The target is a PsbP C-terminal domain-containing protein from Methanobrevibacter.

Target sequence: MKTFNTGKITFEYPIEWDVEKADILSNPDCIATLSKGQDNLINAVMFPTATNLDDYKIFMEDAITDDGGVIIASDFIQIAGKDAIKLHANMDTPEINFDIHTYVFIEKGDIYIFELRTLDISGESEREFKNIVSTFEILK

Starting nanobody (VHH), numbered sequentially along the chain: EVQLVESGGGLVQPGRSLTLSCAASGFSIRYAAMGWYRQAPGKQRELVAAIVDTAPYYADSVKGRFTISRDNAKNSIYLQMNSLRPEDTALYYCAAVKIVLGLSYWGQGTQVTVSS

All structures and binding outcomes here are computational predictions, and none has been measured.

The first mutant is Y31L, in the binder's CDR1, where the tyrosine lies against F59, D62, A63 and D66 on a target helix. After this swap, the binder is predicted to bind much more loosely. The mutant can't be placed on the target reliably, so there are no new contacts to interpret. Leucine may be unable to cover the stretch of helix that the broad ring spans. Y31 stays.

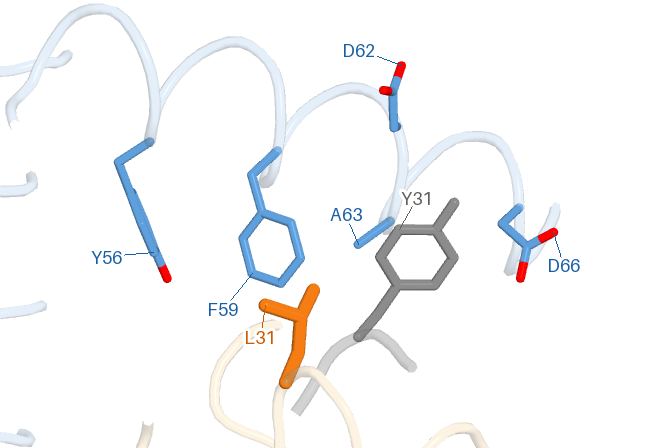
Y31L beside target F59, D62, A63 and D66, with the old side chain in gray, the new one in orange and target residues in blue. Dashes in these pictures mark polar contacts in a single prediction; some don't hold up in repeat predictions, and the text doesn't count them.

Next is G102L in CDR3, where the glycine only grazes the target's strand residues N43, V45 and E115. Predicted binding strength is far higher than for the starting design. The leucine packs against all three and reaches target I113 too, although binder I99 loses its contact with target A63. It probably fills space that glycine left empty, burying hydrophobic surface on the strands. G102L is carried forward.

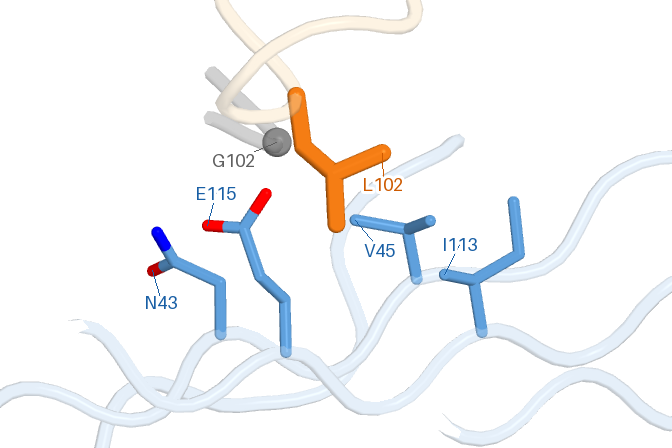
G102L with target N43, V45, I113 and E115.

V52L lengthens a CDR2 side chain that rests on target F47. In the modelled complex, this is an affinity-neutral change. The leucine sits against target Y56 and F59 instead, which looks like an even trade between aromatic partners. The binder keeps V52.

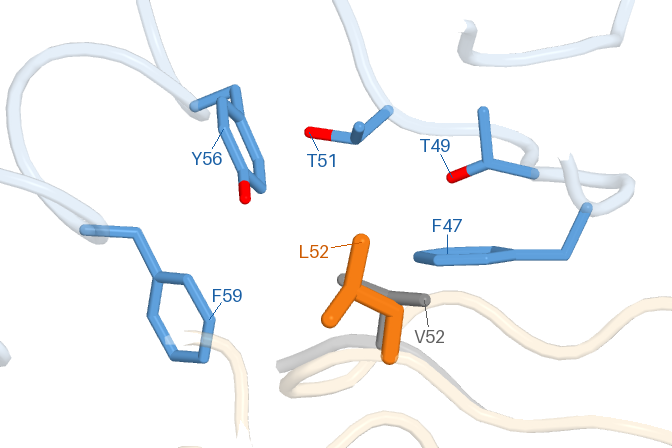
V52L with target F47, Y56 and F59.

Next door, D53V replaces an aspartate that leans on target F59. With valine there, the binder is expected to bind about as before. The valine touches target Y56 as well as F59, while binder V52 picks up target T51 and binder V97 picks up target F47. These extra contacts bring no clear benefit, and the swap is dropped.

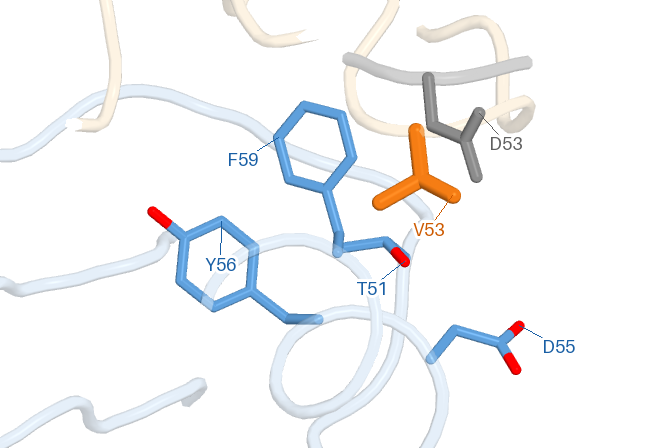
D53V with target T51, D55, Y56 and F59.

R30F changes a CDR1 arginine that only brushes target F59. Computed binding strength is lower than for the best design so far. The phenylalanine hardly reaches F59 either, so the contacts don't explain the loss. R30 stays.

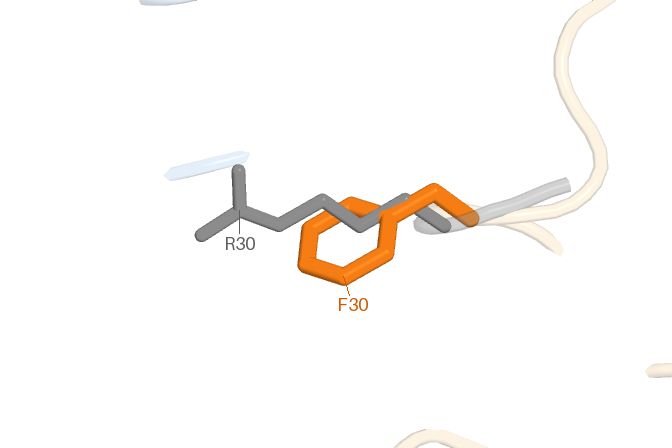
R30F, with no target residue near enough to be drawn.

In CDR3, I99L moves the branch point of a side chain that sits on target Y56 and F59. The prediction is an affinity-reducing change. Leucine keeps both partners and even adds target F47, so lost contacts aren't the explanation. Isoleucine's branch next to the backbone may suit the loop's shape better, and it is retained.

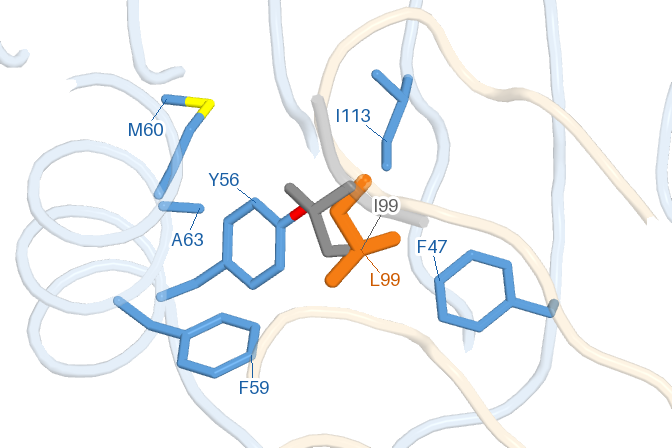
I99L with target F47, Y56 and F59.

V100Y puts a large ring where the binder's valine meets the target helix at A63, I64 and D67. After the swap, the binder is predicted to bind more loosely. Tyrosine keeps those contacts and hydrogen-bonds to D67, and binder I99 regains target A63. However, the backbone of binder L101 loses its hydrogen bond to target R117. The ring may nudge the loop out of position, costing more than the new bond returns. V100 stays.

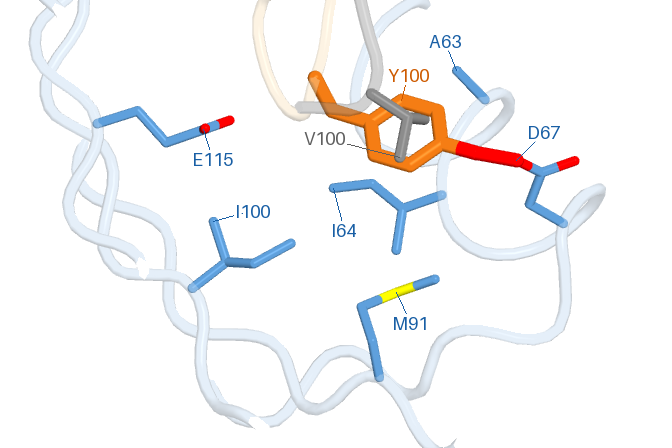
V100Y with target A63, I64 and D67.

Y31V puts a small branched residue in place of the tyrosine spanning target F59, D62, A63 and D66. Modelled binding strength falls below that of the best design so far. Valine reaches only A63. A new salt bridge from binder R30 to target D66 and a contact from binder I99 to target A63 don't make up the difference. Taken with Y31L, this suggests the helix needs the ring's broad face, so the tyrosine is kept.

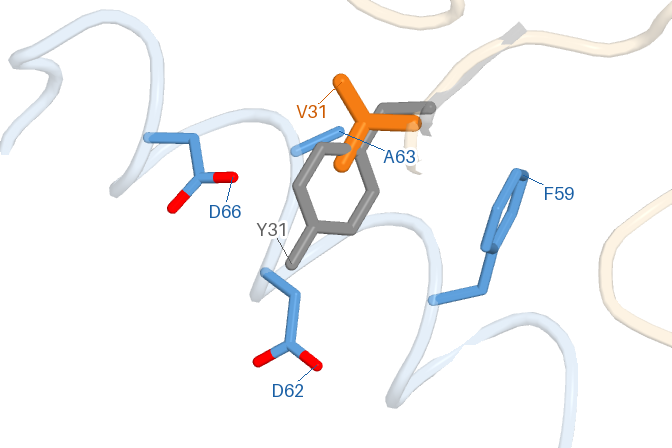
Y31V with target F59, D62, A63 and D66.

L101I alters a CDR3 residue whose side chain lies on target F98 and R117, and whose backbone hydrogen-bonds to target E115 and R117. This is expected to be an affinity-reducing swap. Isoleucine keeps the packing and the E115 bond but loses the bond to R117. Meanwhile, binder L102 gains a backbone bond to target E115, and binder I99 touches target A63. With contacts both gained and lost, the cause is unclear, though branching close to the backbone may fit poorly here. L101 stays.

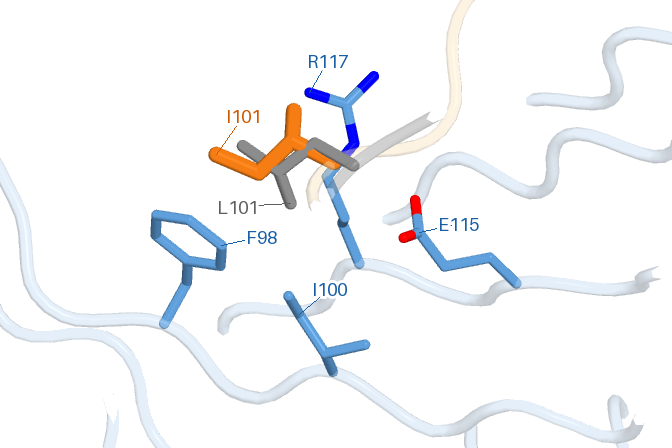
L101I with target F98, E115 and R117.

L101K puts a positive charge in place of that leucine, with its packing on target F98 and R117 and its backbone bonds to E115 and R117. The binder is predicted to bind about as well as before. Lysine keeps the E115 bond and lies along R117 despite their like charges, but gives up the F98 contact and the R117 bond. Losing that bond therefore needn't be costly in itself. Perhaps a flexible, unbranched chain adapts where isoleucine can't. With nothing gained, the leucine remains.

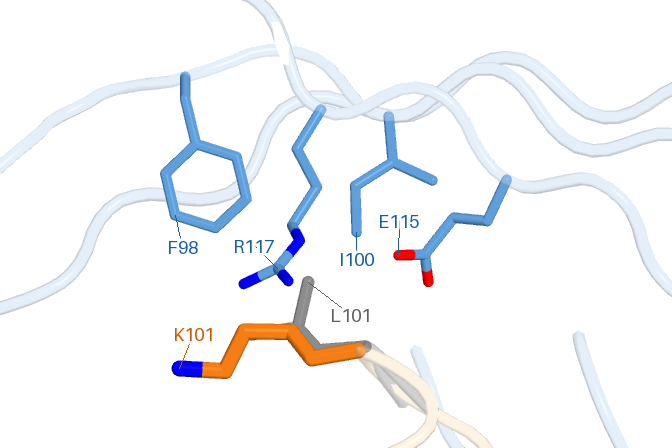
L101K with target F98, E115 and R117.

V97L extends a CDR3 valine that has no consistent target contact in the best design so far. Predicted binding strength is higher with the swap. The leucine settles against target F47, so one extra carbon seems enough to close the gap to that ring. V97L is carried forward with G102L.

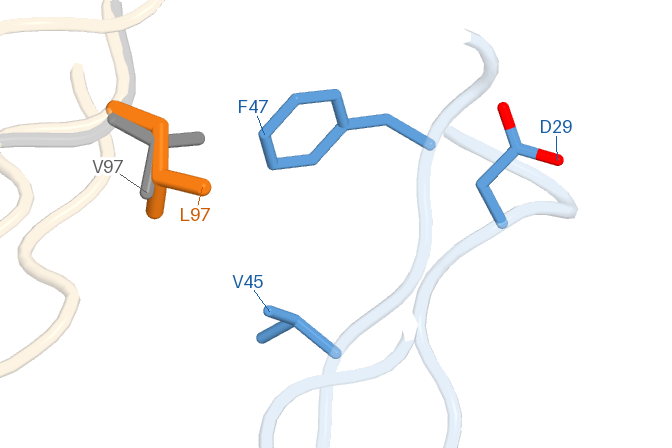
V97L with target D29, V45 and F47.

A33K replaces a small CDR1 residue that touches target F47. In the computed complex, it is an affinity-enhancing change. Lysine keeps the F47 contact and forms a salt bridge with D29 in a target loop. It probably suits this spot because it offers a hydrocarbon stem to the ring and a charged tip to the carboxylate. A33K joins the best design so far.

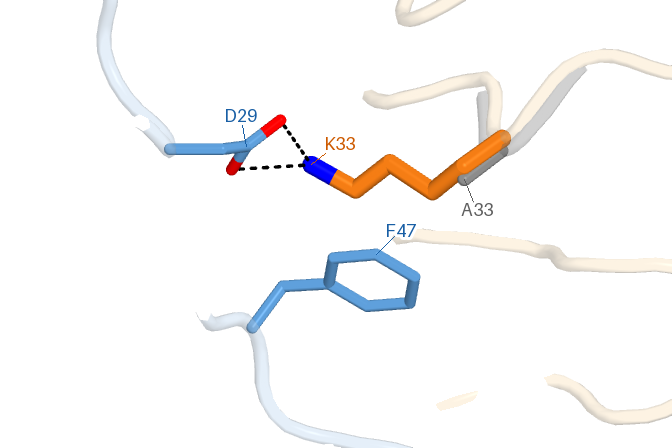
A33K with target D29 and F47.

L102N puts a polar amide in place of the leucine covering target N43, V45, I113 and E115. After this swap, the binder is expected to hold on more loosely. Asparagine hydrogen-bonds to E115 but packs only against V45. Binder L101 gains a contact with the target's I100 and loses its backbone bond to target R117. The new polar bond seems a poor exchange for hydrophobic coverage, and L102 stays.

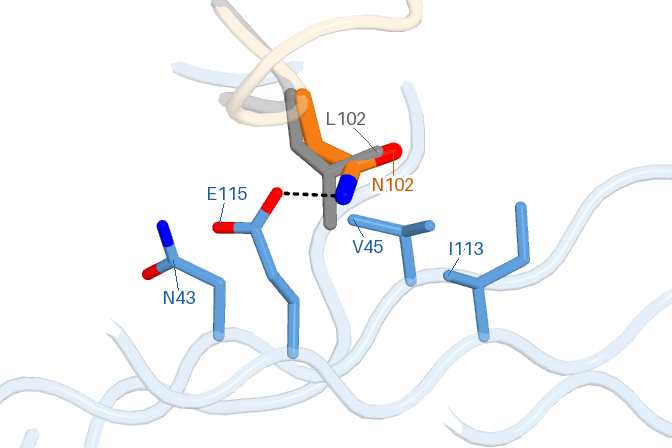
L102N with target N43, V45, I113 and E115.

V100H changes the valine that rests on target A63, I64 and D67. Computed binding strength is far lower than for the best design so far. Like tyrosine, histidine keeps these contacts and hydrogen-bonds to D67, but now binder L101 loses both its backbone bond and its packing with target R117. Either ring seems to disturb the neighbouring part of the loop, and histidine's polarity may add a penalty beside target A63 and I64. The valine is kept.

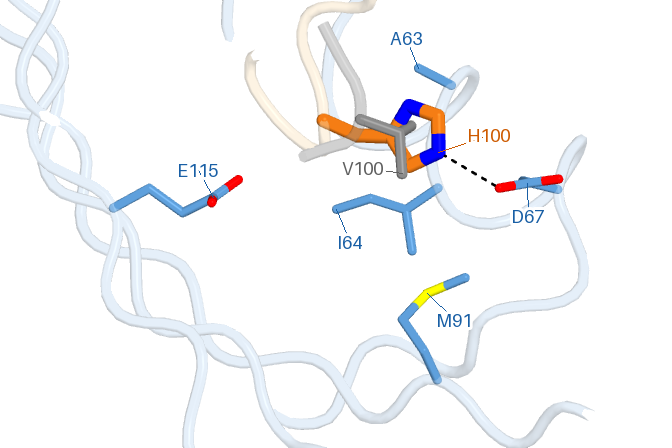
V100H with target A63, I64 and D67.

K33F removes the lysine that pairs with target D29 and touches F47. The change is predicted to reduce affinity. Phenylalanine contacts target F47, Y56, I111 and I113, but the salt bridge is gone. Its neighbours shift too: binder V52 and L97 come off target F47, and L97 also leaves D29, while binder A50 gains target F47 and binder I99 gains target M60 and A63. The lost charge pair and crowding around F47 plausibly outweigh the new packing. K33 stays.

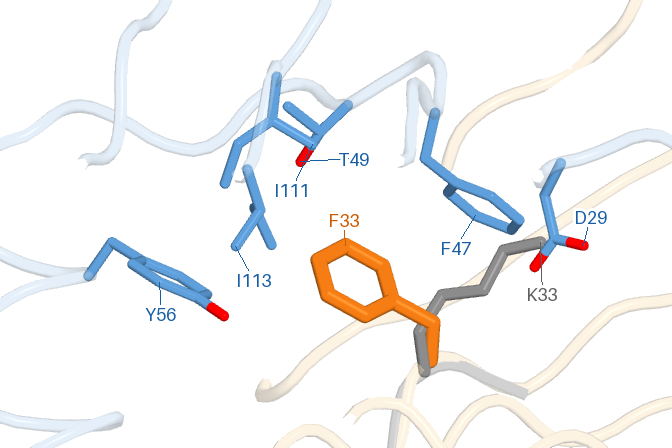
K33F with target D29, F47, Y56, I111 and I113.

L102E brings a negative charge to where leucine lies across target N43, V45, I113 and E115. With glutamate there, the binder is predicted to bind less tightly. Only the V45 and E115 contacts survive, and binder L101 loses its backbone bond to target R117. The new carboxylate sits close to that of E115, so repulsion probably compounds the thinner packing. The swap is dropped.

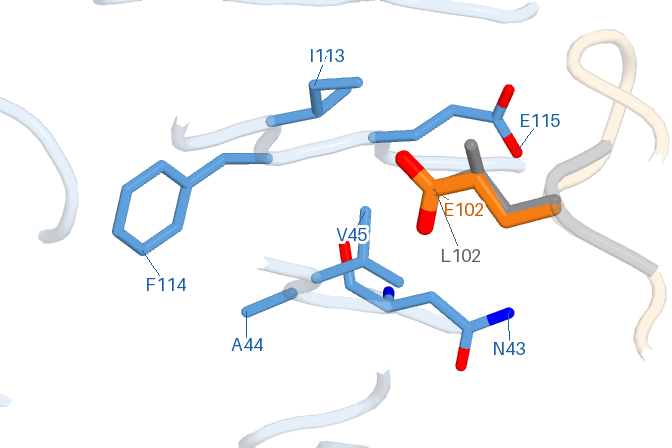
L102E with target N43, V45, I113 and E115.

L102W puts a much larger hydrophobic residue in place of the same leucine on target N43, V45, I113 and E115. Modelled binding strength is lower than for the best design so far. Tryptophan packs against target V45, F47 and I113 and makes a backbone hydrogen bond to target N27. Binder L97 moves from target F47 to P28, binder I99 moves from target Y56 to M60 and A63, and binder L47 loses target P48. The indole appears too big to fit without rearranging the interface, so leucine is retained.

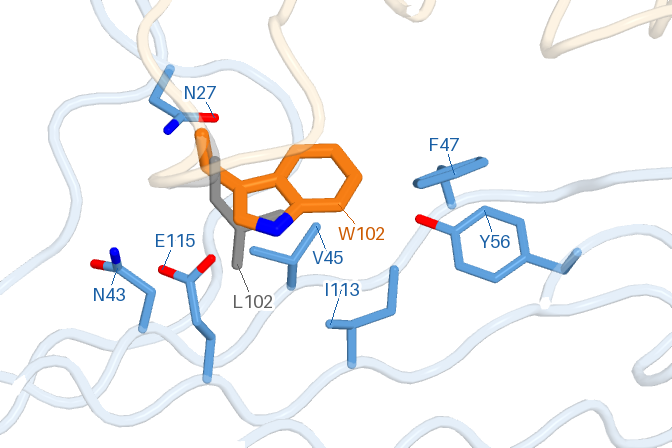
L102W with target N27, V45, F47 and I113.

L97W enlarges the leucine that now touches target D29 and F47. This is predicted to be a strongly affinity-reducing change. Tryptophan contacts target V45 and F47, and binder I99 gains target M60 and A63. However, binder L101 loses its backbone bond to target E115, binder L102 comes off target I113, and the binder's framework W106 loses its hydrogen bond to the backbone of target L25. Where valine seemed too short, tryptophan probably wedges the surrounding chain out of place. L97 stays.

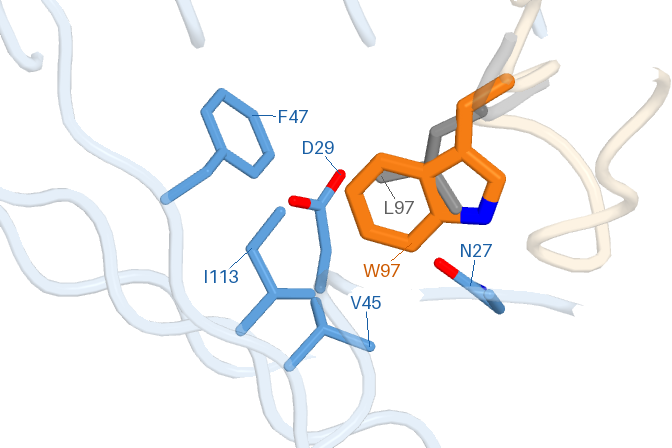
L97W with target D29, V45, F47 and I113.

The best design overall carries A33K, V97L and G102L. It is predicted to bind far more tightly than the starting nanobody, and its interface is modelled with confidence.

Final sequence: EVQLVESGGGLVQPGRSLTLSCAASGFSIRYAKMGWYRQAPGKQRELVAAIVDTAPYYADSVKGRFTISRDNAKNSIYLQMNSLRPEDTALYYCAALKIVLLLSYWGQGTQVTVSS

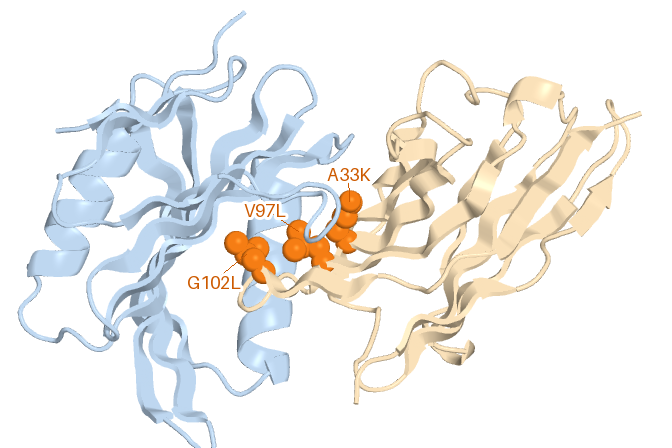
The whole final complex, with the target in pale blue, the binder in pale orange and the side chains changed by A33K, V97L and G102L as orange spheres.

Against this target, the predictions favor a CDR3 of closely fitting aliphatic side chains. Leucine at binder position 102 brings the largest gain, covering the target strands at N43, V45, I113 and E115, and leucine at 97 reaches target F47. Binder I99 and V100 suit the helical surface from target Y56 to D67. Binder L101 lies on target F98 and R117, with backbone bonds to E115 and R117, and lysine is tolerated in its place where isoleucine is not.

Outside CDR3, they favor tyrosine at binder position 31 along the target helix, and lysine at 33 to serve both target D29 and F47. Arginine does better than phenylalanine at binder position 30, while 52 and 53 accept the aliphatic swaps tried without benefiting.

The binder changes to avoid are smaller aliphatic residues at 31, phenylalanine at 33, leucine at 99, rings at 100, polar or acidic residues at 102, and tryptophan at 97 or 102. In these models, an added contact or hydrogen bond tends not to pay when it unseats the residues around it.